Student: How does a small helical binder grip a surface that mixes greasy side chains, threonine hydroxyls and charges of both signs? That is the problem posed by this site on a bacterial CopY family transcriptional regulator.

The target sequence is: MARKSRLETYGSPLGPLEQEIMEFLWSSGASSGRDVFSGIKSGRDIALTTVLTVLERLAKKGLVRKEKGGGLIAFSPALSRDEFARSVSEDVFKGILGISASGLCASFVDALAASSPDELERLSELIESKKKELGSGEGKK

The starting binder, 82 residues long, is: MSREELRELAREHGRYFARQMERNGYDDDDIDIVRTAIEYIGEFDRDDLIDQLTAFLKIAEERGDEELAEAIREALDEIRRQ

Folding the sequences together gives this model.
């Protein structure tokens, strides 16, 4: 089966199970592997050790922190949901800007117009604000 | 058998299975499932151990590894009797 694109999964570098686990952790906070296994939908179709293996990999990626206490290992998000989304968005945009800034802008505006036309006006306002910030050039203290 | 004794028995089995999988050239993803189970075995109850051994058995059977599959079945029978 073909691998899902990152754009389809909200531009995330995470696979489906990784994303489900991270969503659980962002909602629940520090949790044992069993809590995660019991709390996700995919846990009914997979083994506990599969969930633990993915948690270990997420920890190696720096997205999850492991803490051992009282003979149990607890997992918590290393980044908030918003911090993660921002990091992913910045990396994606930076990469595409390096290939073609004009192509990125055209595609983004077309996509936004098709799905959220009201956001075009907000985008225009953000662009104008940034242009004024850059063009004003007032000395920063 | 105490919980600690059951877990220690399962840990010895798991180490054996992981070593056989390494020697027989299994994919790292499959071996990591076994290694992770060993790492977290202190959090497992008997039903968890049965579930994990069943998953290991499927891996060995899909590969046609009759020797390992039989060893896993023996471990399953032993754990189920506890």
């Amino acid at each position: 089966m073909a691998r899902k694109s990152r754009l389809e999964t909200y531009g995330s570098p995470l696979g489906p199970l990784e994303q489900e686990i991270m969503e659980f952790l962002w909602s629940s906070g520090a949790s044992s592997g069993r809590d995660v296994f019991s709390g996700i939908k995919s846990g009914r179709d997979i083994a506990l050790t599969t969930v633990l293996t993915v948690l270990e990999r997420l920890a190696k990626k720096g997205l999850v922190r492991k803490e051992k206490g009282g003979g149990l290992i607890a997992f918590s998000p290393a980044l908030s949901r918003d911090e993660f989304a921002r990091s992913v968005s910045e990396d994606v945009f930076k990469g595409i800007l390096g290939i073609s800034a004009s192509g990125l802008c055209a595609s983004f505006v077309d996509a936004l117009a098709a799905s959220s036309p009201d956001e075009l006006e907000r985008l225009s306002e953000l662009i104008e604000s940034k242009k004024k910030e850059l063009g004003s050039g007032e000395g920063k203290k | 058998m105490s919980r600690e004794e059951l877990r220690e028995l399962a840990r010895e089995h798991g180490r054996y299975f992981a070593r056989q999988m390494e020697r027989n050239g299994y994919d790292d993803d499959d071996i990591d499932i076994v290694r992770t189970a060993i790492e977290y075995i202190g959090e497992f109850d008997r039903d968890d151990l049965i579930d994990q051994l069943t998953a290991f058995l499927k891996i060995a059977e899909e590969r046609g590894d009759e020797e390992l599959a039989e060893a896993i079945r023996e471990a399953l029978d032993e754990i189920r009797r506890q």

Tutor: Burying nonpolar surface helps only if the polar groups covered along with it still find partners. The binder mainly uses its second helix, the following loop and its third helix to meet a target patch running from L48 to R57, along with R34, I73 and F75. All the structures and binding effects here are computed, not measured.

Student: Should D32A, in the binder's second helix, go into the affinity-maturation round?

Tutor: It's optional; predicted binding seems unaffected. D32 forms a salt bridge with target R57, whereas alanine only grazes target T53, and binder Y40 also loses touch with target F75. That salt bridge appears dispensable. The parent sequence, meaning the best design so far, stays as it is.

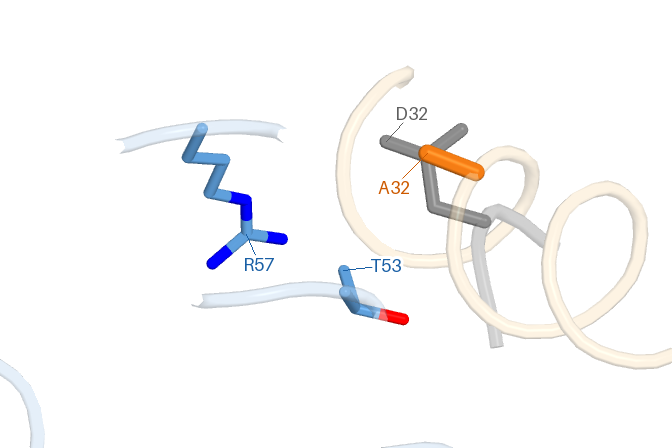
D32A beside target T53 and R57, with the old side chain gray, the new one orange and target residues blue. Each close-up shows one of several predicted models, with close polar atoms joined by dashes; the text follows the consensus of the predictions, so the two can differ.

Student: Does E43W disrupt the binder's association with the target?

Tutor: Yes, the prediction is that it does. E43, at the end of the second helix, rests against target L72 and shares a backbone hydrogen bond with target R34. With tryptophan, no reliable bound arrangement emerges. The ring may be too bulky here, so E43 stays.

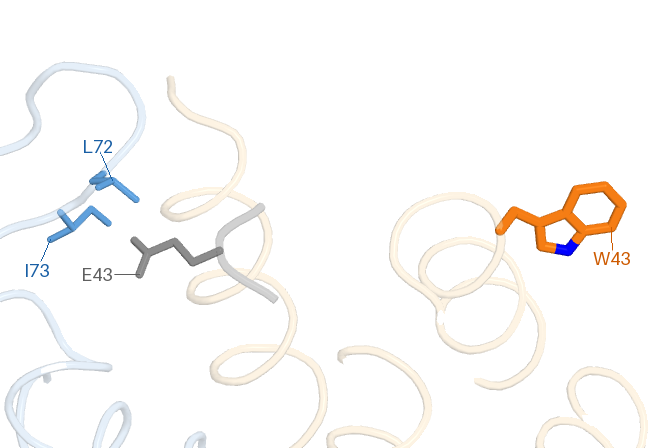
E43W laid onto the earlier design's pose, with target L72 and I73.

Student: How's binding affected by E43D, which keeps the charge?

Tutor: Negatively, in the prediction, and again the binder's placement is uncertain. Aspartate is one methylene shorter and less comfortable in a helix. Since both replacements fare worse, I infer that glutamate's length and shape matter, and that charge alone is insufficient.

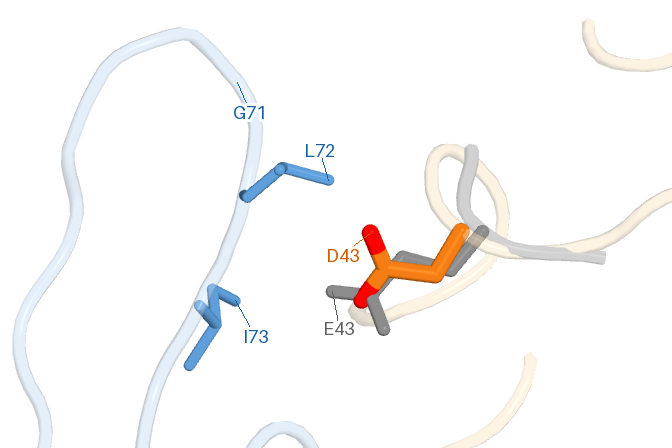
E43D with target G71, L72 and I73.

Student: True or false: the D45Y variant binds less tightly than the parent sequence.

Tutor: True, it is predicted to bind less tightly. D45 lies in the binder's loop and has no lasting contact with the target, and the tyrosine variant cannot be placed confidently. Contacts don't explain this loss, though an aspartate just ahead of a helix often stabilizes its first turn.

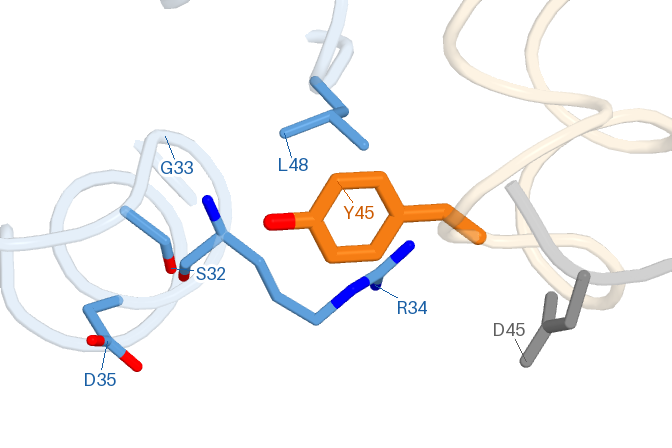
D45Y laid onto the earlier design's pose, with target S32, G33, R34, D35 and L48.

Student: Does the Y40L variant retain less affinity than the parent sequence?

Tutor: Yes, it is expected to retain less. Y40 reaches from the second helix to lie against target L52, E56, I73 and F75, and hydrogen-bonds to E56. The leucine variant has no dependable docking position. Leucine is hydrophobic too, but lacks the broad ring and hydroxyl that seem to suit this mixed surface.

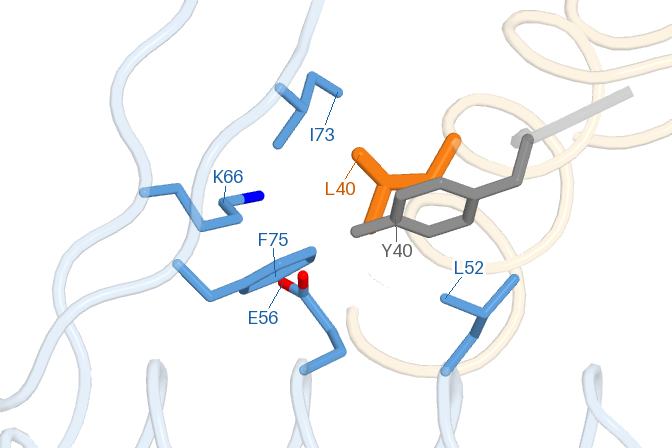
Y40L with target L52, E56, K66, I73 and F75.

Student: Should I33A go into the affinity-maturation round?

Tutor: No; it seems to undermine predicted binding. I33, on the second helix, nestles against target T49, and with alanine the modelled complex becomes uncertain. Threonine carries a methyl group as well as a hydroxyl, and alanine is probably too short to cover it.

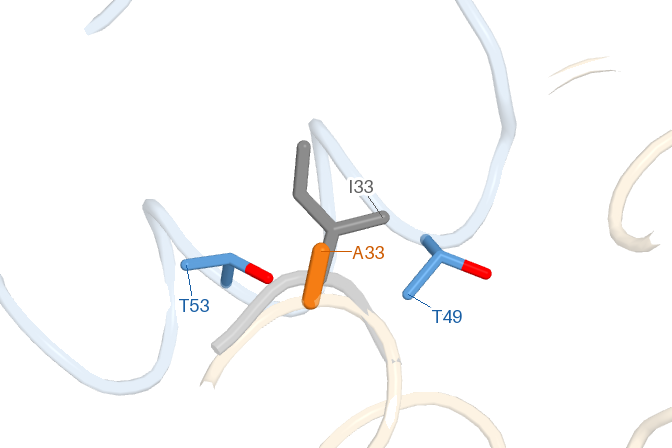
I33A laid onto the earlier design's pose, with target T49 and T53.

Student: Does E39K disrupt association?

Tutor: No, association is predicted to improve. E39, also on the second helix, has no steady partner, whereas lysine lies against target E56 and forms a salt bridge with it. Replacing a like charge with an opposite one plausibly outweighs the lysine's closeness to positive target K66, and the loss of binder D32's bridge to target R57. E39K joins the parent sequence.

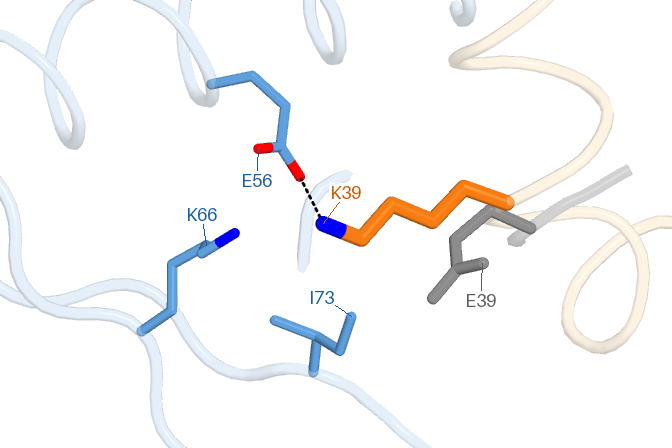
E39K with target E56, K66 and I73.

Student: How's binding affected by Q52S, in the binder's third helix?

Tutor: Positively, and the predicted gain is large. Q52 hydrogen-bonds to target T49 in the starting design but only brushes it in the parent sequence. Serine itself just skims target A47 and T49. The gains come elsewhere: binder D32 and I33 acquire backbone hydrogen bonds with target T53 and T49, respectively, and I33 settles against target T50. The smaller residue may let the second helix seat more closely. Q52S is carried forward.

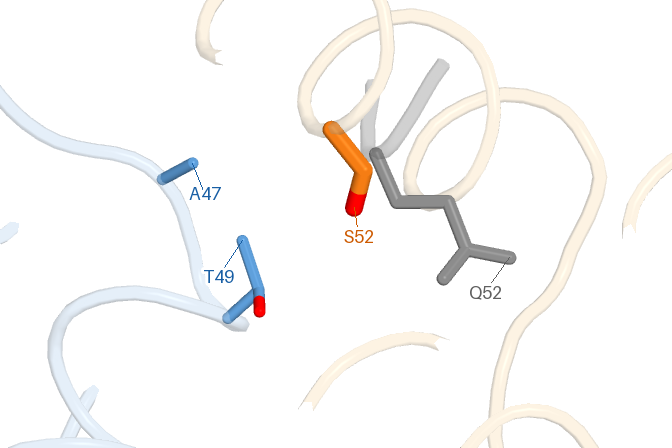
Q52S with target A47 and T49.

Student: True or false: the D32G variant binds less tightly than this parent sequence.

Tutor: True, the computed binding is weaker. D32's backbone hydrogen bond with target T53 gives way to a faint touch. Binder D29 loses its packing and backbone hydrogen bond with target R57, and I33 leaves target T50. Alanine is tolerated here, albeit in the starting sequence, so I suspect glycine's flexibility loosens the helix.

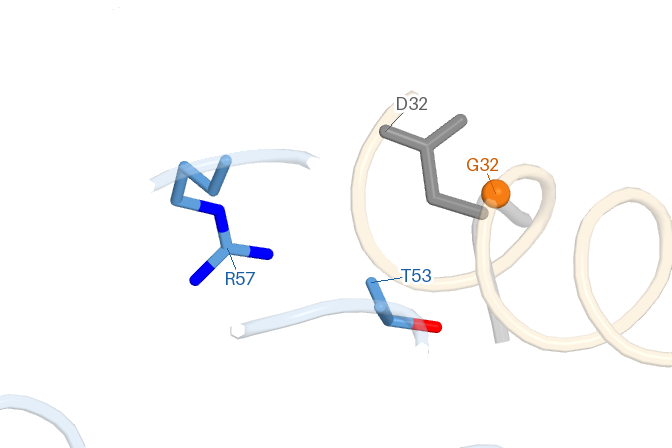
D32G with target T53 and R57.

Student: Does the F44N variant retain less affinity?

Tutor: Yes, far less, by prediction. F44 extends from the binder's loop onto target L48, T49 and L52, and the asparagine variant finds no convincing way to dock. A small polar amide is a poor cover for leucines, which suggests that the ring is a hydrophobic anchor.

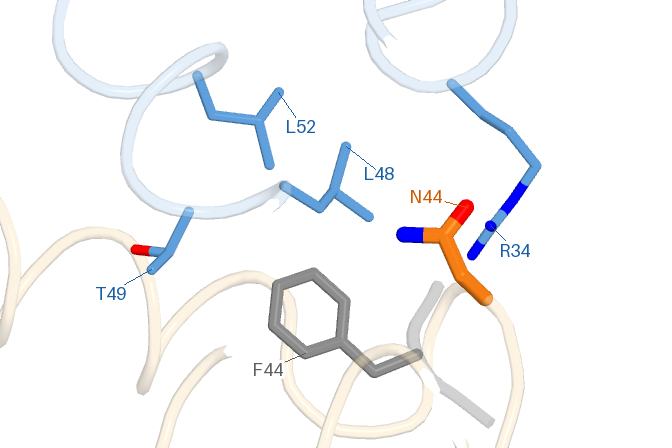
F44N laid onto the earlier design's pose, with target R34, L48, T49 and L52.

Student: Should D29N go into the affinity-maturation round?

Tutor: It's optional; modelled binding is about the same. D29, early in the second helix, meets target R57 through packing, a backbone hydrogen bond and a salt bridge. Asparagine trades the bridge for a hydrogen bond and keeps the rest, while binder A37 gains contact with target T49. The charge seems unnecessary, but the parent sequence keeps D29.

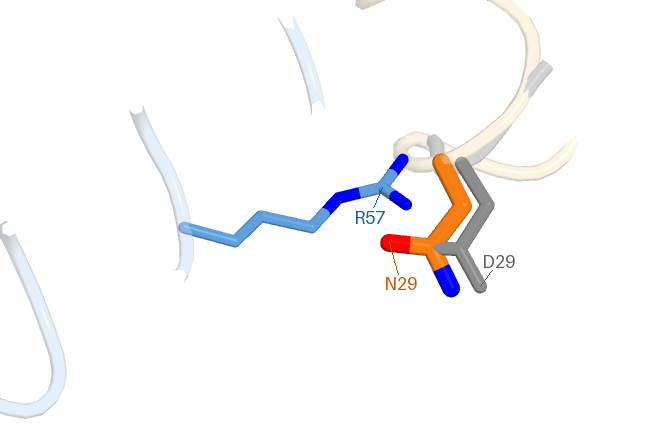
D29N with target R57.

Student: Does I33K disrupt association?

Tutor: Yes, severely, according to the prediction. Lysine preserves I33's backbone hydrogen bond with target T49 but loses its packing against target T50 and T53. Binder D29 also loses some of its hold on target R57, and a new contact between binder S52 and target T49 doesn't compensate. Taken with I33A, this suggests a need for compact nonpolar bulk.

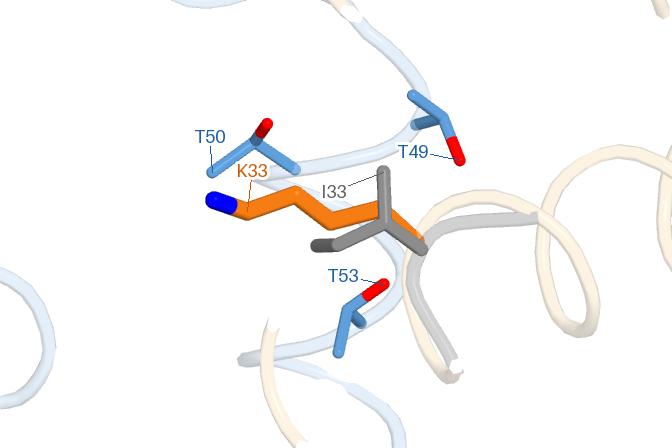
I33K with target T49, T50 and T53.

Student: How's binding affected by D29T?

Tutor: It isn't, really, as far as the prediction goes. Threonine gives up the aspartate's close interactions with target R57 and hardly reaches it, while binder A37 again meets target T49. This edge of the interface appears forgiving, and the parent sequence is unchanged.

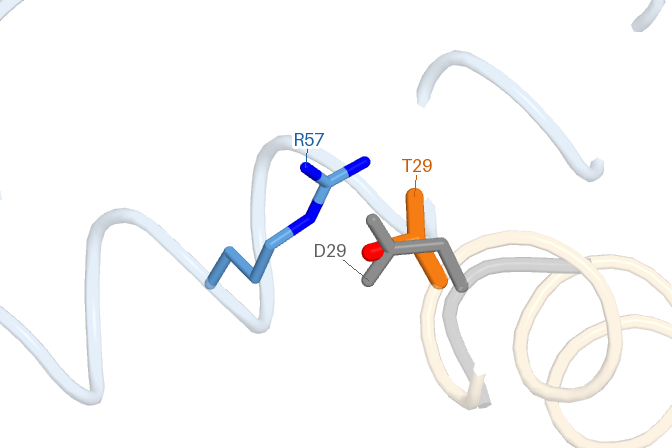
D29T with target R57.

Student: True or false: a variant combining T36K, K39F, D51V and F56L binds less tightly than the parent sequence.

Tutor: True, it is predicted to bind much less tightly, and its position on the target is unresolved. In the parent sequence, T36 fits against target L52 and T53 and hydrogen-bonds to T53, while K39 pairs with target E56. On the binder's third helix, D51 and F56 only graze target A47 and T49, respectively. Lysine could crowd position 36, and phenylalanine at 39 cannot form a salt bridge, but no single mutation can be blamed.

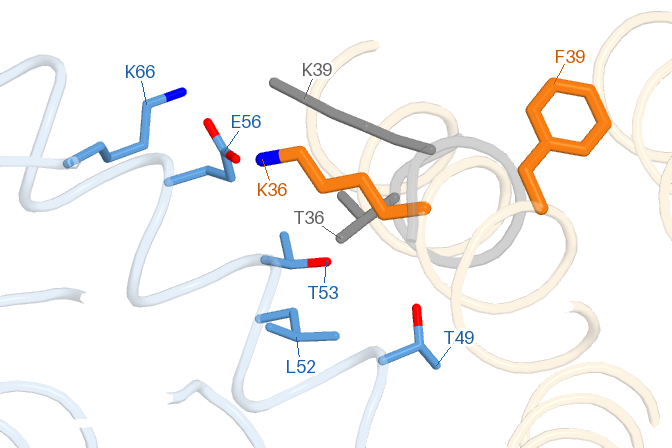
T36K and K39F laid onto the earlier design's pose, with target T49, L52, T53, E56 and K66.

Student: Does a variant combining E12R, I41M, L49I and R81A retain less affinity?

Tutor: No, it is expected to hold more. These binder positions lie in the first, second, third and fourth helices, respectively, and none steadily touches the target before or after. Binder A37 gains packing against target T49, but it also does so in the neutral D29 variants, so contacts don't explain the improvement. The binder's own fold may benefit. The mutations enter the parent sequence together, with none individually credited.

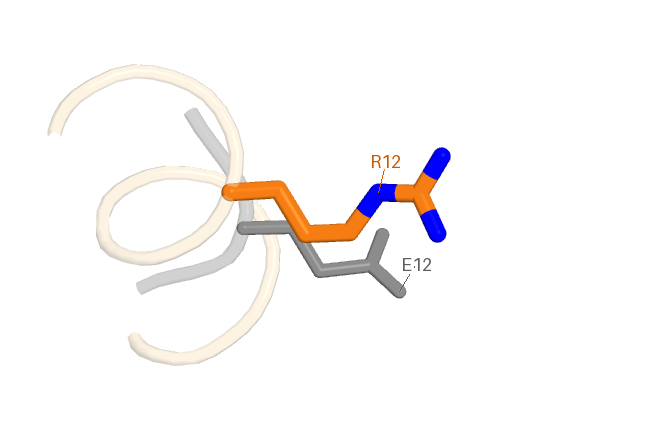
E12R, with no target residue close enough to be drawn.

Student: Should F44V go into the affinity-maturation round?

Tutor: No; it seems to undermine predicted binding badly. Where phenylalanine covers target L48, T49 and L52, valine just skirts R34, L48 and T49. Binder S52 gains a hydrogen bond to target T49, but binder D32, I33 and T36 lose theirs to target T49 or T53. Together with F44N, this implies that the position needs size as well as hydrophobicity.

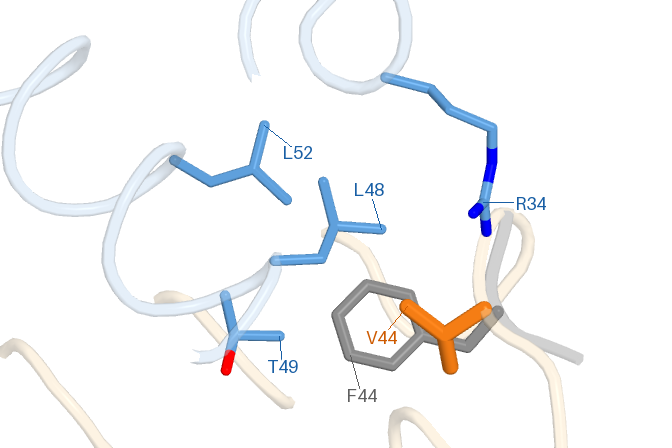
F44V with target R34, L48, T49 and L52.

Student: Does Y40L disrupt association in the present parent sequence?

Tutor: Yes, predicted association is disrupted here too. Leucine keeps only a light touch on target L52, giving up tyrosine's contacts with target E56, I73 and F75. Binder K39 loses its bridge to E56, and T36 its packing on target T53, although I33 gains packing on target T49. Tyrosine probably helps position its neighbors, and it stays.

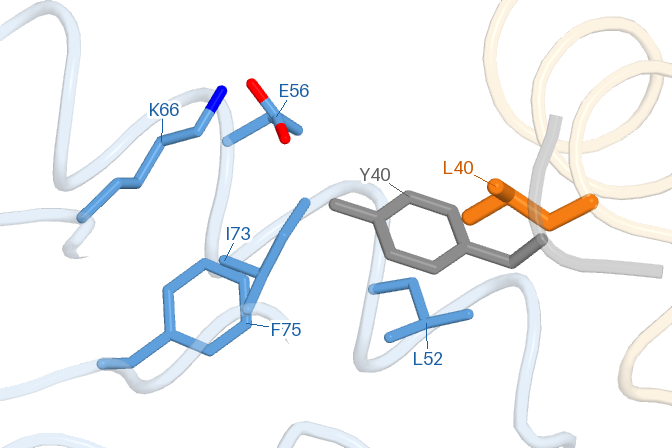
Y40L with target L52, E56, K66, I73 and F75.

Student: Which design comes out best overall?

Tutor: The one carrying E39K, Q52S, E12R, I41M, L49I and R81A. It is predicted to bind far better than the start, with a confidently modelled interface.

Its sequence is: MSREELRELARRHGRYFARQMERNGYDDDDIDIVRTAIKYMGEFDRDDIIDSLTAFLKIAEERGDEELAEAIREALDEIRAQ

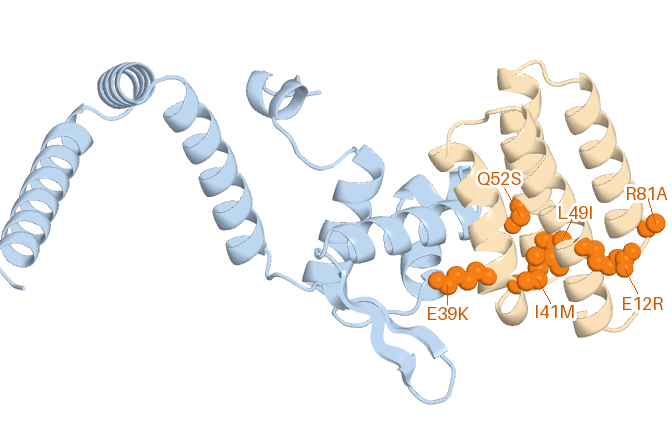
The whole final complex, with the target pale blue, the binder pale orange and side chains that differ from the start as orange spheres.

Student: So what does this target want from a binder?

Tutor: The predictions favor large aromatic side chains over its leucines: binder F44 on target L48 and L52, and binder Y40 across target L52, I73 and F75, with a hydrogen bond to E56. They favor branched, nonpolar I33 against the target's threonines, lysine at binder position 39 opposite target E56, and a small serine at binder position 52.

Binder T36 and A37 also meet the threonines, and binder D48 pairs with target R34, although no variant tests them alone. The binder's acids facing target R57, D29 and D32, seem individually replaceable.

The predictions argue against shrinking binder positions 33, 40 or 44, putting lysine at 33 or glycine at 32, and replacing E43 with tryptophan or aspartate. They also disfavor tyrosine at 45, even though D45 makes no steady contact with the target.